A phenylalanine on a helix of the target offers a hydrophobic foothold among several aspartates, close to an exposed strand edge. The target is the tRNA threonylcarbamoyladenosine biosynthesis protein TsaE from a Bacteroidota bacterium, and its partner is a 71-residue minibinder.

Target sequence: MEFKFETVTHSPEETFKLGEQFSKYLKPGAVVAFWGDLGTGKTVMIKGICSGLKIDAADVTSPSFTVMNLYTGELPVYHFDFYRIESFEDVLAFDLEDYFYGDGVSLIEWAERIKPYLPEDVIPVVMNRLKPEHRRSENDRSISIGNLTPSVLEALKKGRP

Starting binder: MSRPRVRVDADEAVEEIKEVLEGLDPSDIARNAKLIAKLAKKLRKKGIGFTIIIEYPNGLIVRIINRPLER

Computed backbone of the complex, before any changes:
């Protein structure tokens, strides 16, 4: 059964805090795939998730020319950015199943580049700017977290700022 | 010989870091990452942090950031 949490954040600080709250429900083997254009706050939310896992947010950077960053916190965090992946052979070099069924949490930017390799229980996070007629400020972001259990969905609803 | 370029910044000089890096396989990115993750887990328990950057000949870069939790 698939449940989705939807919210609007009004600042980078709110997006960061949502990441921190969400991190409480990430267990070993979790895979989170981020969708959204540049500037929608994917890295801000990833910093929040990492902060919740006791990784210094200052160490968390977009791996724009780095394919993978590994951070060590409460759990290992495998932060992928597949922007530069142009070939099937490059994807195979990572043996993604070792991470997806492993001891840590995978956070994936540009996940569309590896869509056939994503696990069935991947947690999609979709981030968008709101259209001008629906937003209070340019900092408003629509954020959707899918593929949740009912208990995690209810816990996230209670934690809304 | 096509070897990855490796940069290391560690809190302390640790022989185990050198030994793991000398044993890296330039053609097996996943194996190398797992070996360094195992090292990170071990050294983290000792309060020893490091950053390792591996640049492979095909241009792929893996960055490992290990910080002590508390101490």
């Amino acid at each position: 059964m698939e449940f989705k949490f939807e919210t609007v954040t009004h600042s980078p600080e709110e997006t960061f805090k949502l990441g921190e709250q969400f991190s409480k429900y990430l267990k070993p083997g979790a895979v989170v795939a981020f969708w959204g254009d540049l500037g929608t706050g994917k890295t801000v939310m990833i910093k929040g998730i990492c902060s919740g896992l006791k990784i210094d947010a200052a160490d968390v950077t977009s791996p724009s020319f780095t394919v993978m960053n590994l951070y060590t916190g409460e759990l290992p965090v495998y932060h992928f950015d597949f922007y530069r992946i142009e070939s099937f052979e490059d994807v195979l070099a990572f043996d993604l199943e070792d991470y997806f069924y492993g001891d840590g949490v995978s956070l994936i930017e540009w996940a569309e580049r590896i869509k056939p390799y994503l696990p069935e229980d991947v947690i999609p996070v979709v981030m968008n700017r709101l259209k001008p007629e629906h937003r209070r400020s340019e900092n408003d972001r629509s954020i959707s977290i899918g593929n949740l259990t009912p208990s995690v969905l209810e816990a996230l609803k209670k934690g809304r700022p | 010989m096509s070897r990855p370029r490796v940069r290391v910044d560690a809190d302390e000089a640790v022989e185990e870091i050198k030994e793991v890096l000398e044993g890296l396989d330039p053609s097996d990115i996943a194996r190398n990452a797992k070996l360094i993750a195992k090292l990170a887990k071990k050294l983290r328990k000792k309060g020893i942090g490091f950053t390792i950057i591996i640049e492979y000949p095909n241009g792929l870069i893996v960055r490992i950031i290990n910080r002590p939790l508390e101490r």

All structures and binding outcomes here are computed; none is measured.

The binder's third strand pairs with the target strand running from V67 to T72 through backbone hydrogen bonds. Its second helix lies alongside, reaching from target F94 at one end to target T72 and G73 at the other. Each step alters the parent sequence, meaning the best design so far, and is judged against it. Substitutions are always in the binder, and only a predicted improvement is carried forward.

We begin with R67E. In the loop after the third strand, R67 rests against target D59 and forms a salt bridge with it. Following R67E, the complex shows impaired binding in the prediction. The variant cannot be placed reliably, so its contacts are unknown. The likely cause is charge reversal, which would turn attraction to the aspartate into repulsion.

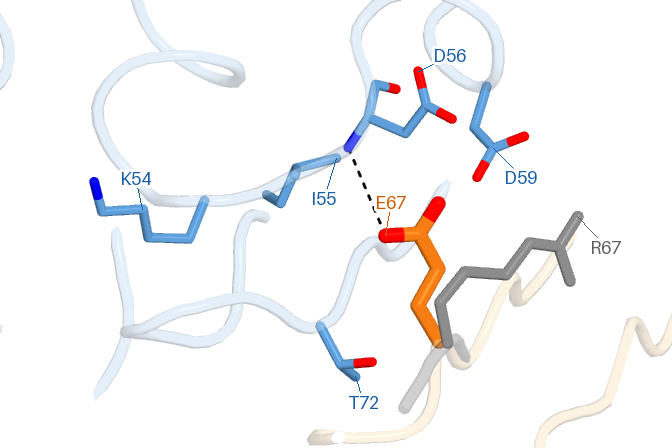
R67E with target K54, I55, D56, D59 and T72; close-ups show the old side chain in gray, the new one in orange and target residues in blue. Only one of the repeated predictions is pictured each time, with dashes for its possible hydrogen bonds; some don't hold up in repeat predictions, and the text doesn't count them.

The next step is A33V, on the second helix, where the alanine only grazes target M68 and Y99. The predicted effect on binding, judged against the parent sequence, is an improvement. Valine settles against both residues, and its extra methyl groups probably fill hydrophobic space that alanine leaves open. V33 joins the parent sequence.

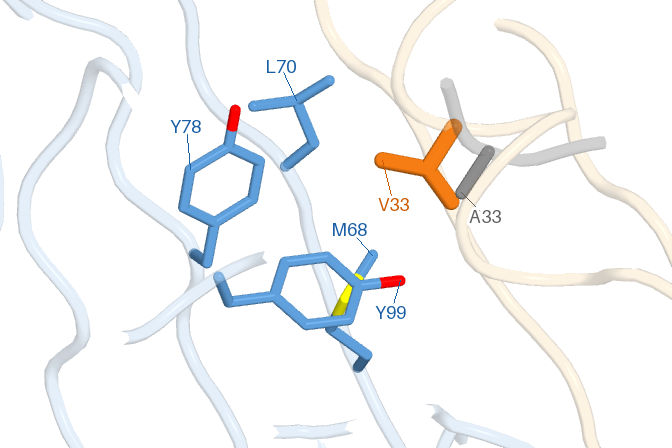
A33V with target M68, L70, Y78 and Y99.

I64V shortens a third-strand side chain that lies against target L70. In this model, it appears to leave the binder no better or worse at binding the target. Valine still reaches L70, which suggests that isoleucine's extra carbon adds little. I64 stays.

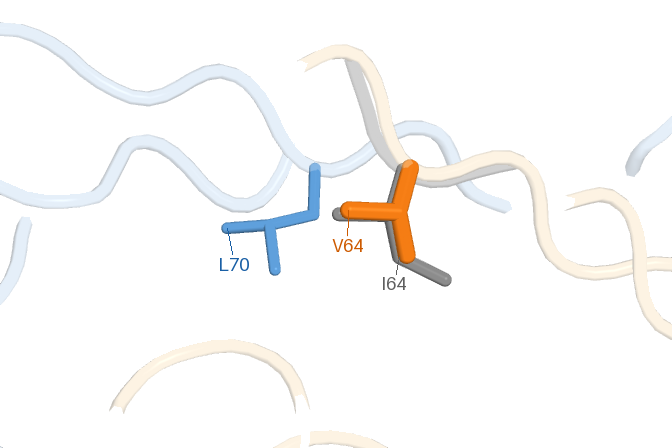
I64V beside target L70.

Now consider R44E, toward the end of the second helix. R44 lies across target T72 and G73 and hydrogen-bonds to the G73 backbone. Following the substitution, the complex is predicted to be less stable. Glutamate makes no lasting contact with the target. It cannot donate a hydrogen bond as arginine does, and nearby target E74 may repel it.

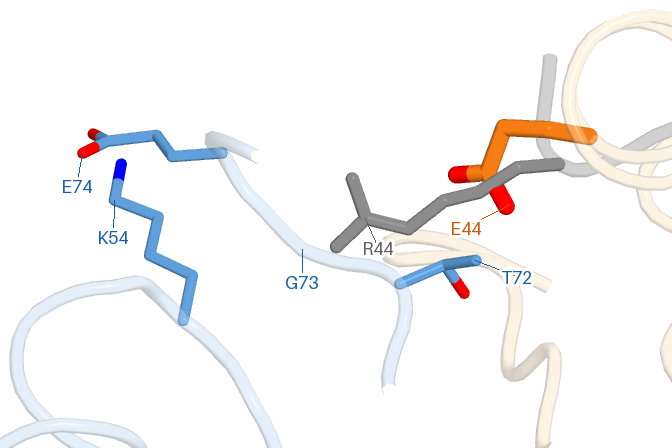
R44E with target K54, T72, G73 and E74.

A30F puts an aromatic ring early in the same helix, where alanine touches target D95 and D98. The modelled complex shows essentially unchanged binding. The ring meets target D98 and Y99, and binder I61 gains a backbone hydrogen bond with target M68, but binder K34 loses its packing and salt bridge with D98. Gains and losses may cancel, and the substitution is not kept.

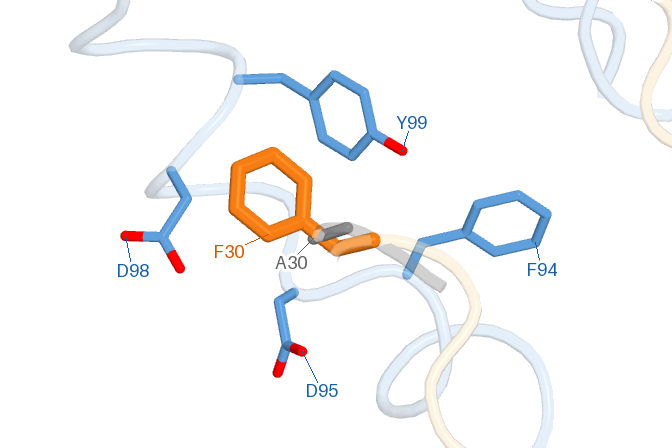
A30F with target F94, D95, D98 and Y99.

K41R exchanges positive side chains at a second-helix position that has no persistent target contact. Its computed effect on binding is neutral. Arginine does form a salt bridge with target D103, but exposed ion pairs often barely repay the cost of shedding water and fixing a flexible side chain, which may be the case here. K41 stays.

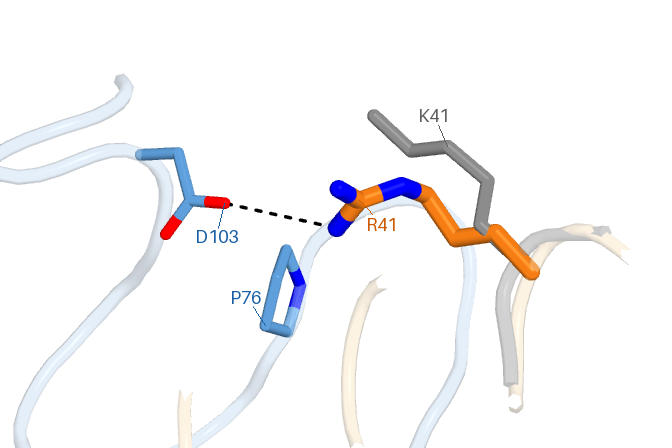
K41R with target P76 and D103.

R44L returns to the arginine that covers target T72 and G73 and bonds to the backbone there. In this model, it appears to leave the binder worse at binding the target. Leucine still touches T72, and binder L69 picks up contact with target D56, but the hydrogen bond is gone. Together with R44E, this suggests that the position needs a hydrogen-bond donor.

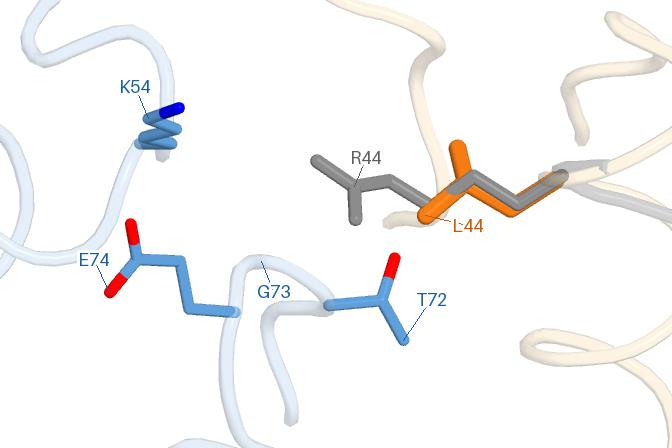
R44L with target K54, T72, G73 and E74.

R44Q replaces the same arginine, at target T72 and G73, with a neutral amide. Following R44Q, the complex is predicted to be about equally stable. Glutamine hydrogen-bonds to both the backbone and the side chain of target T72. Positive charge therefore seems dispensable as long as hydrogen bonding to this stretch survives. The parent sequence is unchanged.

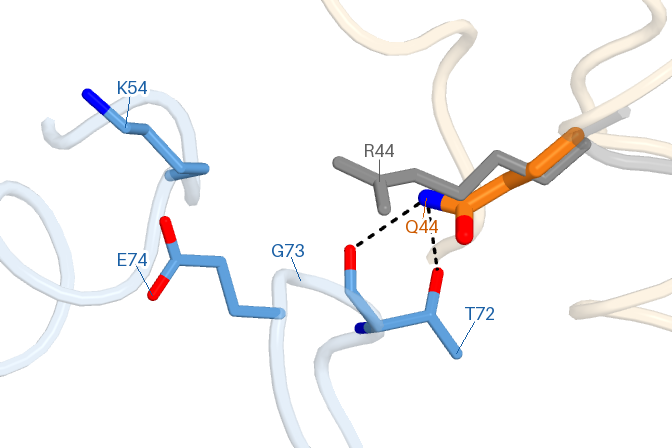
R44Q with target K54, T72, G73 and E74.

A30T gives a small, branched hydroxyl side chain to the position where alanine meets target D95 and D98. Following A30T, the modelled complex shows improved binding. Threonine hydrogen-bonds to the backbone of target F94 and to target Y99, while fitting against D98 and Y99. Binder K34 moves its salt bridge from target D98 to D103 and bonds to the D98 backbone, and binder I29 loses touch with target A93. Since phenylalanine also reaches Y99 without benefit, the new hydrogen bonds are the likelier source of the gain. T30 is carried forward.

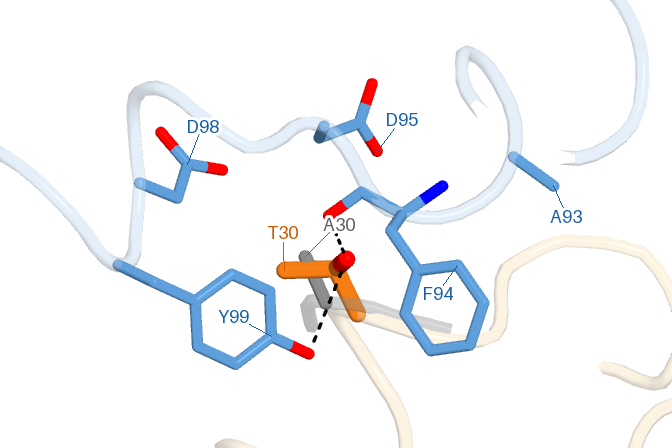
A30T with target A93, F94, D95, D98 and Y99.

A37S adds a hydroxyl in the middle of the second helix, where alanine just brushes target L70. Judged against the parent sequence, the predicted effect is neutral. Serine likewise skims L70 and finds no hydrogen-bond partner on the target, so it probably has little to add. Elsewhere, binder K34 returns its salt bridge to target D98, giving up the backbone bond, and binder V33 loses contact with target Y99. A37 stays.

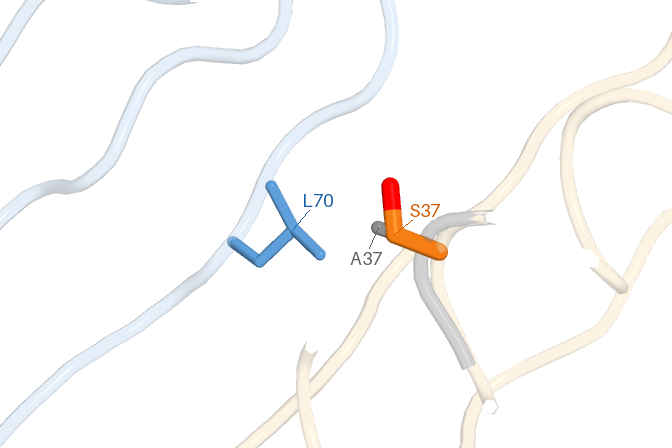
A37S beside target L70.

The next step combines V33M and V62R. Binder V33 now sits among target M68, Y78 and Y99, while V62, on the third strand, touches target F94. In this model, the pair appears to leave the binder far worse at binding. Methionine contacts target M68, L70 and Y99; arginine lies against target M68 and F94 and bonds to the T66 backbone. Meanwhile binder I29 loses target F94, binder L60 loses target D90, and binder T30 loses its hydrogen bond to Y99. Longer side chains, one of them charged, may crowd this hydrophobic patch, though neither substitution can be blamed alone. Both are dropped.

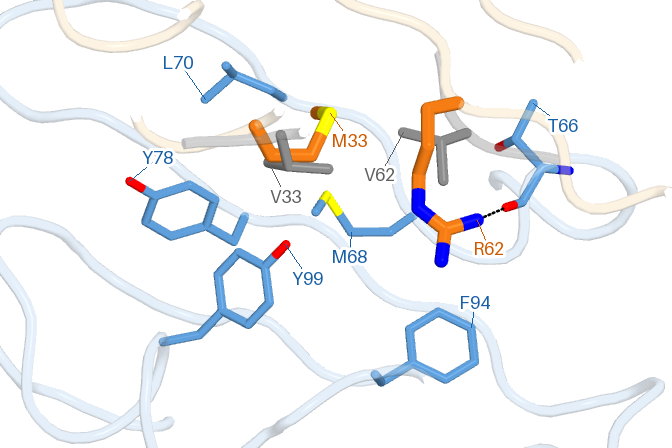
V33M and V62R with target T66, M68, L70, Y78, F94 and Y99.

I36L changes the branching of a second-helix residue that has no regular contact with the target. Following I36L, the computed complex is about as stable as before. Leucine also stays clear of the target, and presumably serves the binder's own structure much as isoleucine does. I36 stays.

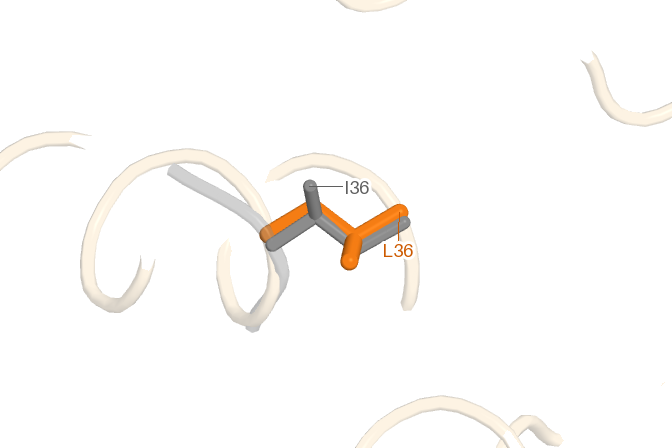
I36L, with no target residue close enough to be drawn.

R44W and I52A come together. R44 still lies on target T72 and G73, bonded to the G73 backbone, whereas I52, on the binder's second strand, has no sustained target contact. Following these substitutions, the complex shows improved predicted binding. Tryptophan covers T72 and G73 and hydrogen-bonds to the T72 backbone. More of the helix engages too: binder A37 meets target L70, binder A40 meets T72, and binder K41 bonds to the G73 backbone. Binder V62 loses target F94, and binder N66 loses its hydrogen bond to T72.

An indole offers both a broad face and an NH donor, which fits the earlier results at position 44. However, I52A may help by letting the helix settle differently, and no variant separates the two. Both enter the parent sequence.

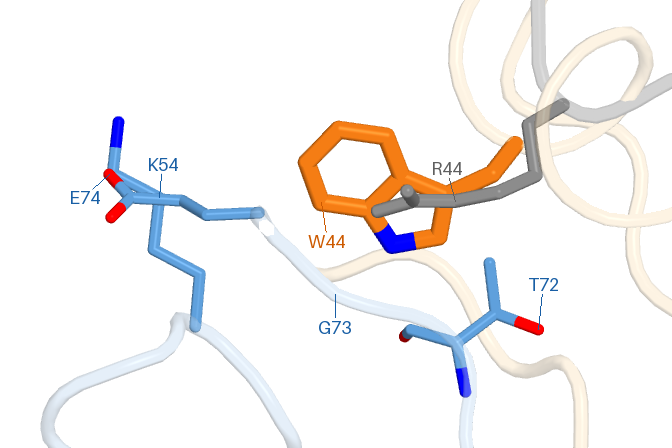
R44W with target K54, T72, G73 and E74.

I36K introduces a charge where isoleucine now makes glancing contact with target L70. The predicted effect on binding is a large reduction. No trustworthy arrangement of the complex emerges, so contacts cannot explain the result. Given that leucine is tolerated, a reasonable inference is that this position supports the binder's hydrophobic core and lysine disrupts it.

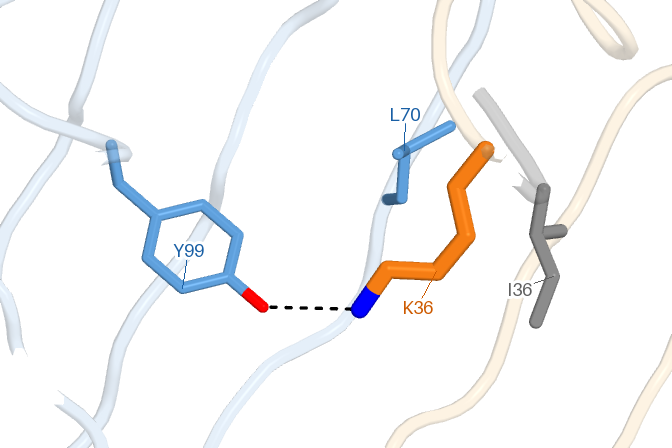
I36K with target L70 and Y99.

L69I alters the binder's tail, where leucine leans on target K54 and D56. In this model, it appears to leave binding neither stronger nor weaker. Isoleucine keeps those neighbors and adds target I55, and binder V62 regains target F94. Extra contact from a probably flexible tail may be worth little. L69 stays.

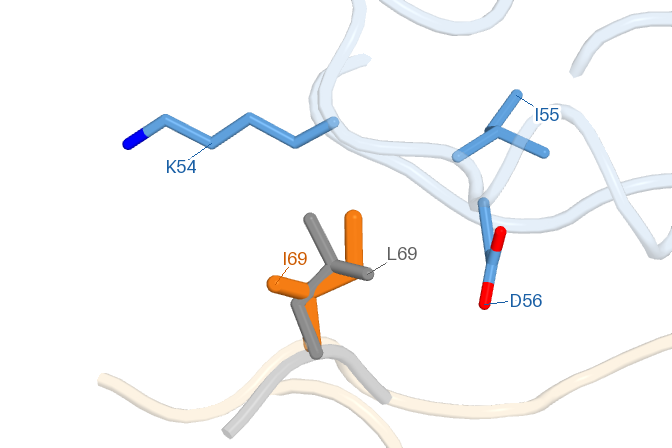
L69I with target K54, I55 and D56.

A37Q lengthens the helix residue that now sits against target L70. Following A37Q, the complex is predicted to be less stable. Glutamine reaches target P76 and Y78 and hydrogen-bonds to Y78 and D103. Yet binder V33, K34 and A40 lose their packing against target Y78, Y99 and T72, respectively. Since the small serine was tolerated in an earlier parent sequence, size is the likely problem: glutamine may prop the helix away from the target.

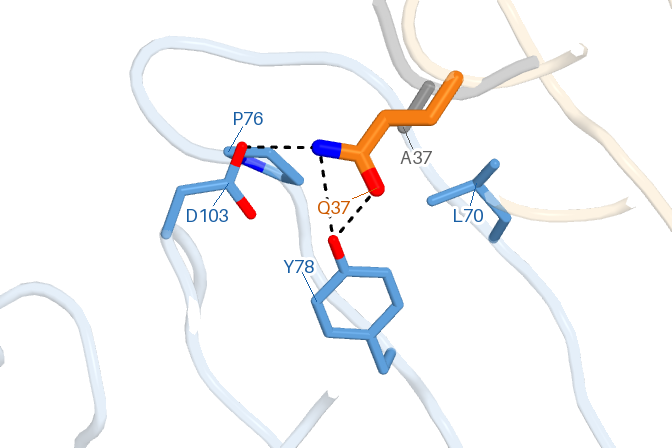
A37Q with target L70, P76, Y78 and D103.

The best design overall carries A30T, A33V, R44W and I52A. It is predicted to bind far better than the starting binder, and its interface is modelled with confidence.

Final binder: MSRPRVRVDADEAVEEIKEVLEGLDPSDITRNVKLIAKLAKKLWKKGIGFTAIIEYPNGLIVRIINRPLER

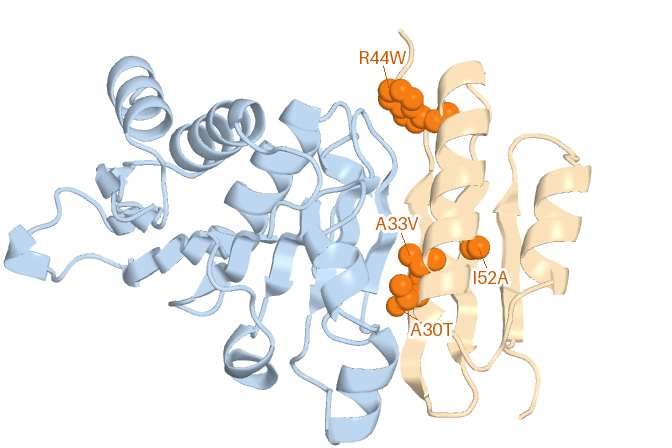
The whole final complex, with the target in pale blue, the binder in pale orange and side chains that differ from the start as orange spheres.

For this target, the predictions favor a paired strand with a closely seated helix beside it. On the strand, binder R63 and I65 make backbone hydrogen bonds along target M68, L70 and T72, and either isoleucine or valine at 64 covers L70. Hydrophobic binder residues I29 and L60 meet target F94, and a positive side chain at binder position 67 suits target D59.

Along the binder's helix, they favor a small hydrogen-bonding residue at 30, such as threonine, for target F94 and Y99; a compact hydrophobe at 33 for target M68, Y78 and Y99; and a small residue at 37. Position 44 fares best with a donor that reaches the backbone of target T72 or G73, with tryptophan leading when accompanied by alanine at 52.

The predictions argue against acidic residues at binder positions 44 and 67, a purely aliphatic side chain at 44, lysine at 36, glutamine at 37, and methionine at 33 combined with arginine at 62. New contacts alone do not ensure a predicted gain, particularly when making them costs neighboring residues their fit.